A binder for this site on Thermotoga maritima glucokinase has a mixed chemical problem to solve. The surface combines a strand edge, glycine-rich loops that offer mostly backbone, and acidic and basic side chains lying close together. All the structures and binding outcomes below come from computation, and none has been measured.

Target sequence: MPKLKLIGVDLGGTTFSVGLVSEDGKILKKVTRDTLVENGKEDVIRRIAETILEVSDGEEAPYVGIGSPGSIDRENGIVRFSPNFPDWHNVPLTDELAKRTGKKVFLENDANAFVLGEKWFGAGRGHDHIVALTLGTGIGGGVVTHGYLLTGRDGIGAELGHVVVEPNGPMCNCGTRGCLEAVASATAIRRFLREGYKKYHSSLVYKLAGSPEKADAKHLFDAARQGDRFALMIRDRVVDALARAVAGYIHIFNPEIVIIGGGISRAGEILFGPLREKVVDYIMPSFVGTYEVVASPLVEDAGILGAASIIKERIGG

Starting nanobody: EVQLVESGGGLVQPGGSLRLSCAASGFTFSEYSMYWVRQAPGKGLEWVSEITGSGGDTKYPDSVKGRFTISRDNAKNTLYLQMNSLRPEDTAVYYCARDYSYGEWGSEYDVRGQGTLVTVSS

A model of the two together, with the target as the first chain:
Amino acid sequence: MPKLKLIGVDLGGTTFSVGLVSEDGKILKKVTRDTLVENGKEDVIRRIAETILEVSDGEEAPYVGIGSPGSIDRENGIVRFSPNFPDWHNVPLTDELAKRTGKKVFLENDANAFVLGEKWFGAGRGHDHIVALTLGTGIGGGVVTHGYLLTGRDGIGAELGHVVVEPNGPMCNCGTRGCLEAVASATAIRRFLREGYKKYHSSLVYKLAGSPEKADAKHLFDAARQGDRFALMIRDRVVDALARAVAGYIHIFNPEIVIIGGGISRAGEILFGPLREKVVDYIMPSFVGTYEVVASPLVEDAGILGAASIIKERIGG
Amino acid sequence: EVQLVESGGGLVQPGGSLRLSCAASGFTFSEYSMYWVRQAPGKGLEWVSEITGSGGDTKYPDSVKGRFTISRDNAKNTLYLQMNSLRPEDTAVYYCARDYSYGEWGSEYDVRGQGTLVTVSS
């Protein structure tokens, strides 16, 4: 019998990607297109379907997993709404794609797809108790407990990026103040760097970036590695916010592993060293030595592999 | 300013070879995984190859595996794609891209250049 291939769809507001994935998590083909949300939902759905057929041409790939931003009804394959797709209201995405492709389609929220990708293909393999964060433009999170995805009563649980870590901290796009996302995301870092220019314009961060408008997390961590005082100050704020949140997840979920992905996780030990130390400051002694905090090995592949892992989760894998 | 400048494309007969280059500047080249992607008319950006920052690991889709070789020279900030046994279906504009993982979910290629056209035709 030929081995079945998996199709993962990583749906974003700016681009979407479709990947053909082997059963063991190797990406065999990947095609990326602009999402073009302004053209309307029918155009987006049609273009996703066409790309699914393009990627799977000549392959035995009867199943599709799709990770989507926003609120979803996973049982019925419906996107209820998403800030990324303003005109999408209760869109029956899996049925529409199944009709156009002839394939069985499964839907999950993109942050939950990320933790499933870690469970099936990443650092979460062999673990039944996983906490995962993706640190990008925003902060997504997902939880596996007792081997199962934690979804909550209404399917919207595990919004890990919105725990409050700074009660009087920055405004978050969710409408509250001091969320982890408002302090530790790529967006938050760019904002801190832009705001800091008036006082800290001599920082190495701005020399590396060429201007305050171009300064980002990469410049921050490069400067921090070289001992830049301002960069270390911002790094320490990010680390403290992450440590407070992670300590909370450790106390609530008692995980075997905390996996941190997304672009900021590429900072490496300038981030993870201090983070591991600071987490110990915020946990009860009984939790010391019960968990690991690691970078995601999936990084740039996380979206496609997360989406493909939905198939493995749903059909018994 | 981050710059990626592709070169080395051209017209070649089926079975021929080409070597593409990508000159990188404005960032610490060795710290980024790099990609080659391509776009034929009316198609999306197709992933062609990937190399880690150190150059230690490479990845290819089945359509080019065994025919294409990605490499990098971190001392010269240059990425390469050696393309052998070229086929008409390899006709496309080829772009180098760095890994763009600091952006929103679903955006992964930081394409900055105009690309270099490869035409495989008898």

Numbering runs sequentially along each chain, with no antibody scheme. At the start, the binder's framework residues Leu45, Trp47 and Asp62 form backbone hydrogen bonds with target Thr32, Lys30 and Leu28. Its CDR1 rests against target Lys218, while CDR3 reaches toward the loops. Each candidate is built on the current lead and compared with it.

The first candidate carries S33A and T52S. Here is the call: predicted binding is far down. Neither binder position, in CDR1 and CDR2 respectively, has a lasting target contact beforehand, and the mutant cannot be placed reliably. The contacts do not explain the loss, and the starting design remains the lead.

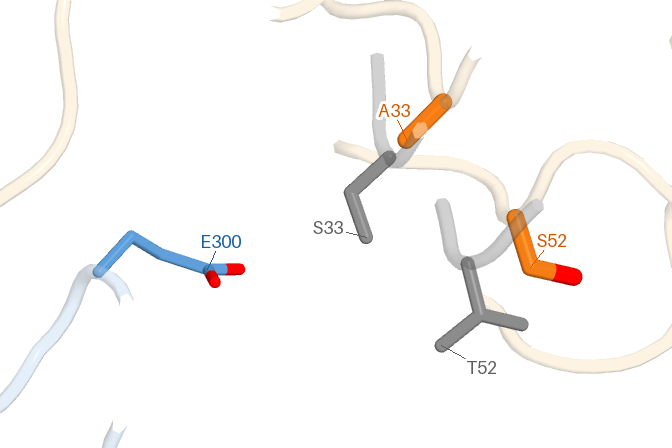
S33A and T52S near target Glu300, with old side chains in gray, new ones in orange and target residues in blue. These views use one predicted model apiece and draw its polar contacts as dashes; the discussion ignores those that don't recur across predictions.

With E31N, E104N, G106T and S107N, modelled engagement of the target wanes sharply. In the lead, binder Glu31 forms a salt bridge with target Lys218, while the three CDR3 residues make glancing contact at most. Neutral asparagine cannot supply that charge pairing, but with no trustworthy pose, the blame cannot be assigned.

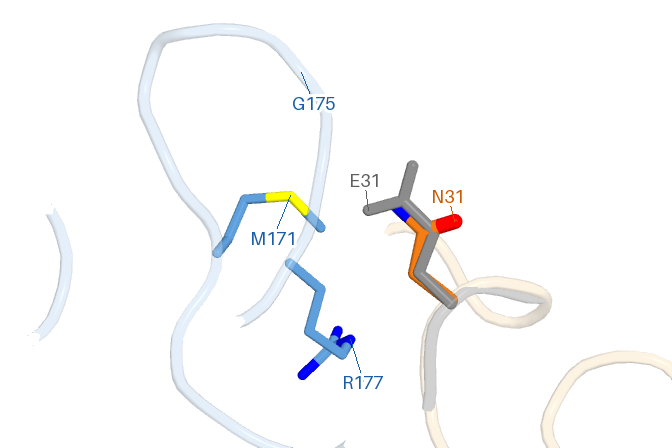
E31N with the earlier binder superimposed, beside target Met171, Gly175 and Arg177.

The combination S33A, T52S, R98A and E104D is likely an improvement. Binder Glu104 only grazes target Thr137, whereas the shorter Asp104 hydrogen-bonds to its backbone. The other three positions make no steady contact before or after. Binder Tyr100 also settles against target Lys218 as Glu31 loses its salt bridge there. Since S33A and T52S fare badly as a pair, the rescue presumably comes from R98A, E104D or both. All four carry forward.

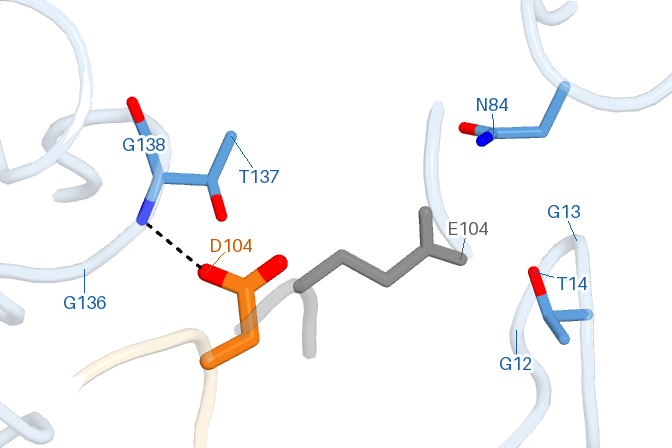
E104D among target Gly12, Thr14, Asn84, Gly136 and Thr137.

What Y102W, D104K and W105Y do, basically, is leave predicted binding about where it was. Both new CDR3 rings occupy much the same patches as the old ones. Binder Lys104 trades the bond to target Thr137 for salt bridges with target Asp10 and Asp110, while binder Asp99 loses its bridge to target Arg266. Gains and losses may cancel, and the current lead stays.

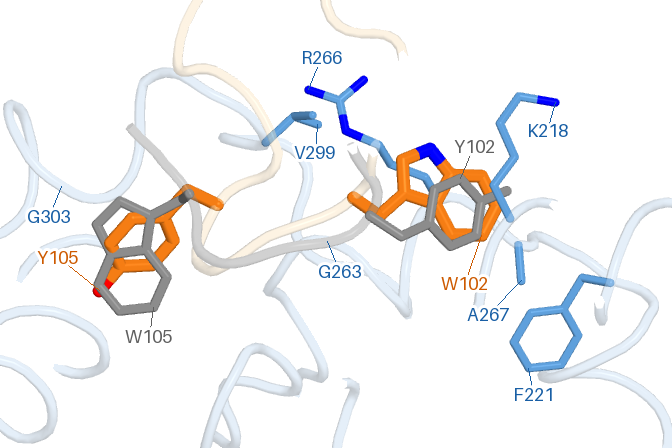
Y102W and W105Y with target Lys218, Phe221, Arg266, Val299 and Gly303.

Here is the call for A98R, D99E and D104E: computed binding is down by a lot. These mutations lengthen the two CDR3 aspartates that hold target Arg266 and Thr137, and no dependable pose emerges. They also restore the first candidate's sequence apart from Glu99, so that residue need not be the culprit.

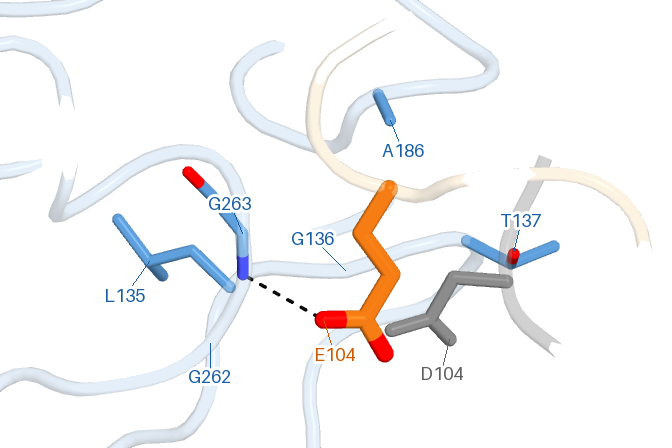
D104E with the earlier binder superimposed, near target Thr137, Ala186 and Gly262.

Engagement by the D104K, S107D variant is predicted to fall steeply. The binder gives up the aspartate bonded to target Thr137 and adds a charge at a CDR3 position with no lasting contact. Lys104 is tolerated in the earlier triple mutant, so Asp107 or the context may matter, but the pose is too uncertain to tell.

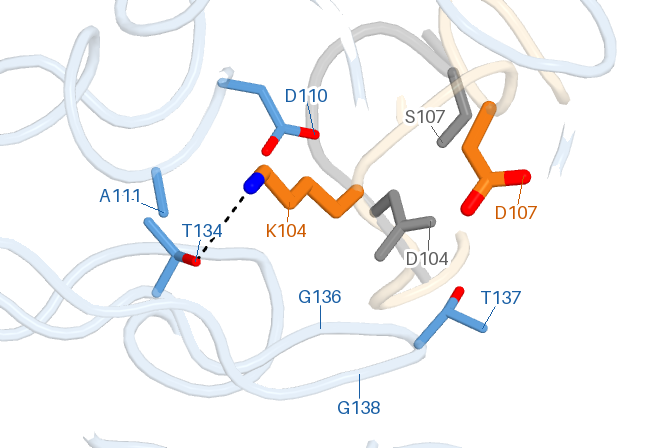
D104K and S107D with target Asp110, Thr134 and Thr137.

E50R with W105Y is likely a step up. In CDR2, binder Glu50 sits near target Glu300 and Asp301, acid facing acid, and Arg50 replaces that repulsion with a salt bridge to Glu300. In CDR3, Tyr105 keeps tryptophan's contacts with target Phe114 and Ala302, reaches Val299 and Glu300, and hydrogen-bonds to the Gly262 backbone. Binder Tyr35 loses its hydrogen bond to target Glu300. Either mutation could account for the gain, and both enter the current lead.

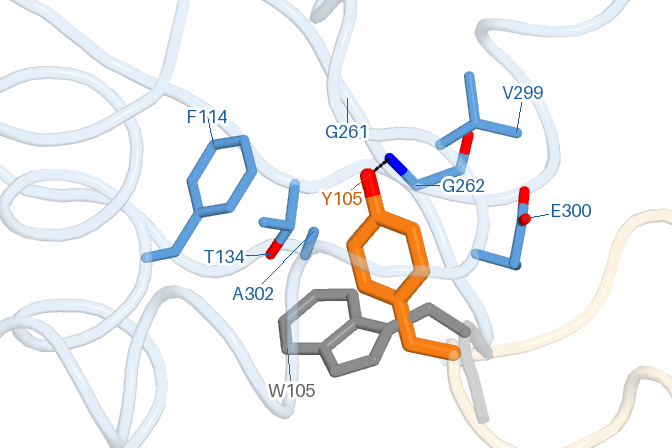
W105Y among target Phe114, Gly262, Val299, Glu300 and Ala302.

What Y102W does alone, basically, is leave expected binding as it was. The larger ring lies against nearly the same target residues, including Ala217, Lys218, Phe221 and Arg266, and gives up Ile264. This patch seems to accept either aromatic, and the lead is unchanged.

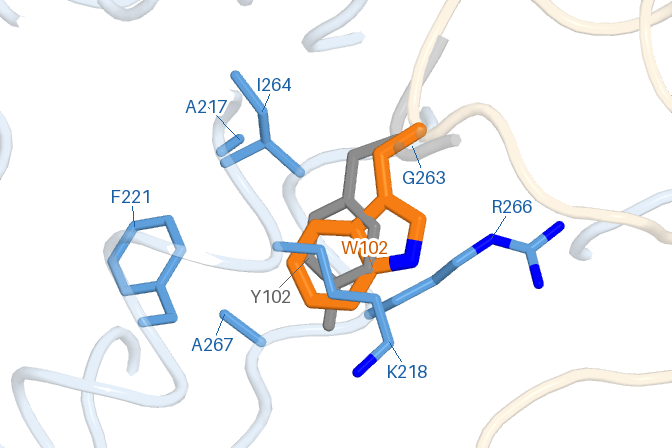
Y102W with target Ala217, Lys218, Phe221, Ile264 and Arg266.

For K59N, the call is that predicted binding drops heavily. Binder Lys59 in CDR2 bridges to both target Glu300 and Asp301, while the short, neutral asparagine holds neither. The binder shifts, and its Arg50 loses Glu300 too. New contacts elsewhere do not compensate. As a single mutation, this is good evidence that the lysine helps anchor CDR2 on the acidic patch.

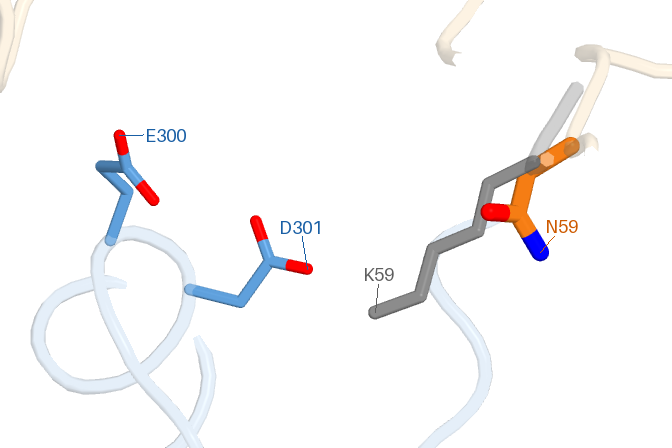
K59N beside target Glu300 and Asp301.

Modelled engagement by the Y100P variant probably weakens. Binder Tyr100 lies against target Lys218 and hydrogen-bonds to His219, and proline keeps neither contact. Nearby, binder Tyr102 loses its packing against target Ala217, Gly263 and Ile264, which suggests that proline's constrained backbone rearranges CDR3. Tyr100 stays.

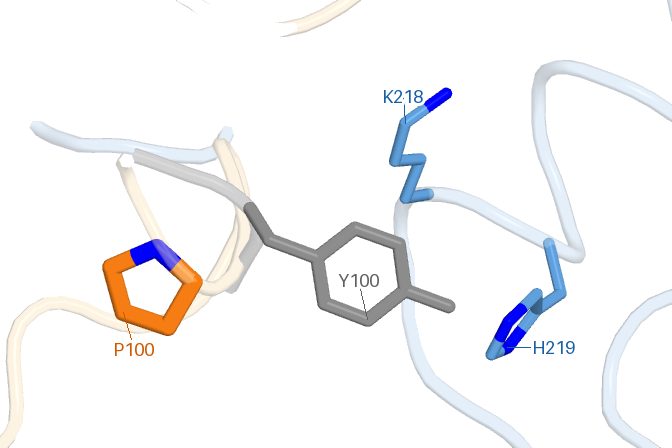
Y100P beside target Lys218 and His219.

D99E with Y102W is likely a slight improvement. Binder Glu99 keeps the salt bridge to target Arg266 with a longer reach, and Trp102 covers most of the tyrosine's patch, without target Phe221 and Ile264. Y102W alone is neutral on this background, so the edge may come from Glu99 or from the pairing, though the contacts show no clear cause. This becomes the current lead.

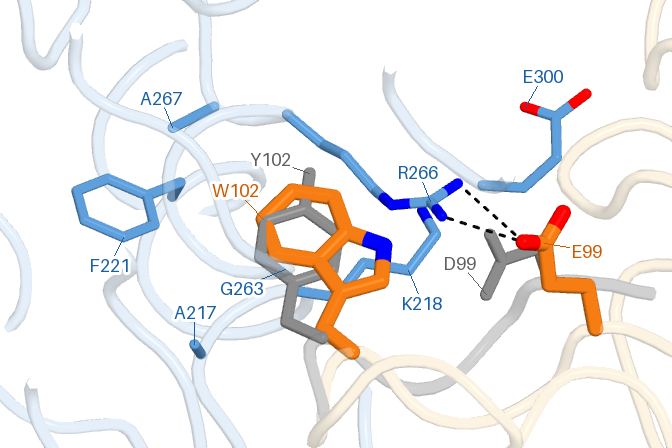
D99E and Y102W with target Ala217, Lys218, Arg266 and Glu300.

What E31H and Y105V do, basically, is reduce predicted binding. Binder His31 has a backbone hydrogen bond to target Lys218 in place of the salt bridge. The small Val105 contacts target Asp10, Thr15 and Phe16 instead of the tyrosine's site around Gly262 and Val299, and binder Asp104 lets go of target Thr137. Either mutation could be responsible, and neither is kept.

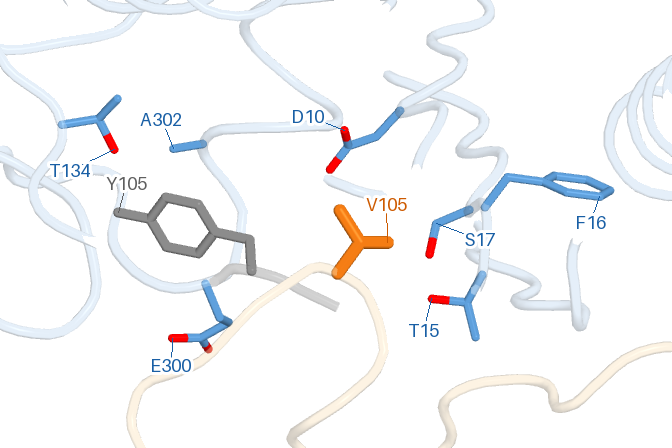
Y105V with target Asp10, Thr15, Phe16, Glu300 and Ala302.

Here is the call for Y100P on the current lead: computed binding is far down. Binder Tyr100 has no steady target contact in this background, yet the proline variant cannot be placed with confidence. An effect on the shape of CDR3 is therefore more plausible than a lost side-chain contact.

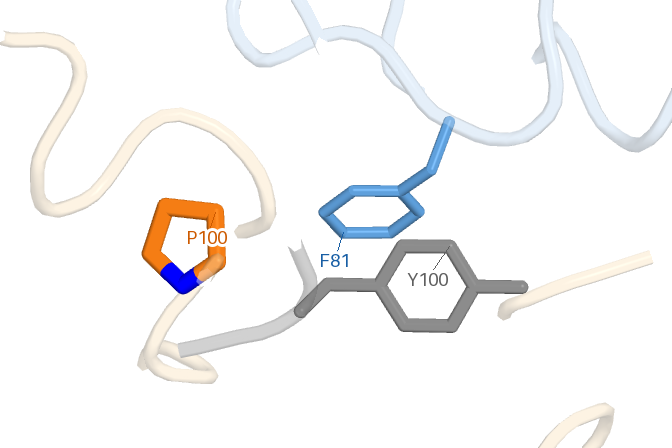
Y100P with the earlier binder superimposed, near target Phe81.

Engagement by the A98R variant is expected to persist about unchanged. Neither side chain at this CDR3 position holds the target. Binder Ser101 gains hydrogen bonds to target Arg190 and Asp216, while binder Asp104 and Tyr105 lose theirs to the backbones of target Thr137 and Gly262. The trade appears even, and Ala98 stays.

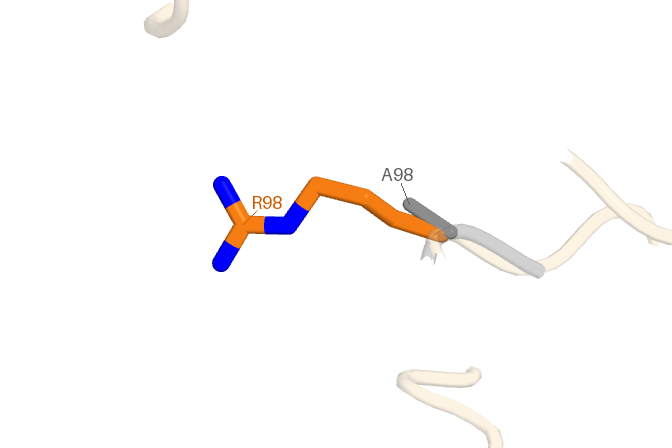
A98R, with no target residue close enough to be drawn.

The combination R50E, A98R and Y100P is likely a slight setback. Binder Glu50 again faces target Glu300 with a like charge, and binder Asp104 loses target Thr137. Positions 98 and 100 make no steady contact before or after. The contacts do not explain why this is so much milder than Y100P alone, a reminder that mutation effects need not add up.

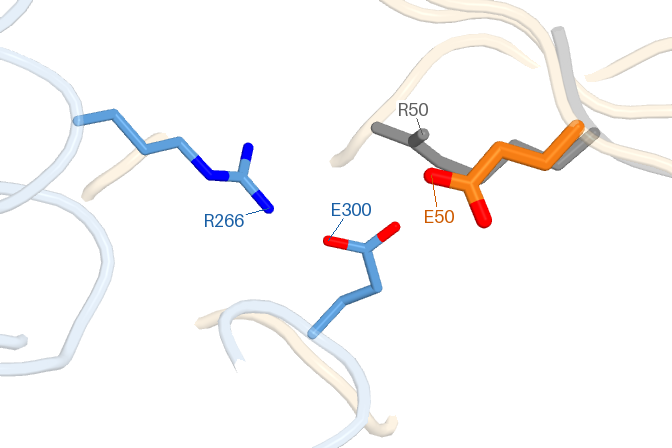
R50E with target Arg266 and Glu300.

The best design overall is the D99E, Y102W candidate, which also carries S33A, E50R, T52S, R98A, E104D and W105Y. Its predicted binding is far better than the starting nanobody's, with moderate confidence in the modelled interface.

Final sequence: EVQLVESGGGLVQPGGSLRLSCAASGFTFSEYAMYWVRQAPGKGLEWVSRISGSGGDTKYPDSVKGRFTISRDNAKNTLYLQMNSLRPEDTAVYYCAAEYSWGDYGSEYDVRGQGTLVTVSS

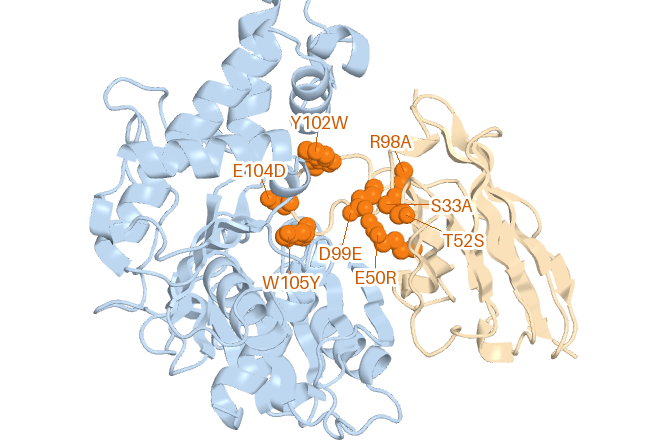
The final complex, with the target in pale blue, the binder in pale orange and side chains that differ from the start as orange spheres.

For this target, the predictions favor positive side chains at binder positions 50 and 59, facing target Glu300 and Asp301, with the cleanest evidence for Lys59. Acids at binder 31 and 99 pair with target Lys218 and Arg266, while the framework backbone holds the target strand from Leu28 to Thr32. In CDR3, the favored arrangement has tyrosine or tryptophan at 102, aspartate at 104 bonding to target Thr137, and tyrosine at 105 reaching target Gly262, although the last two are never tested alone. The predictions argue against removing Lys59 or putting proline at 100 and, less directly, against an acid at 50 or a small side chain at 105.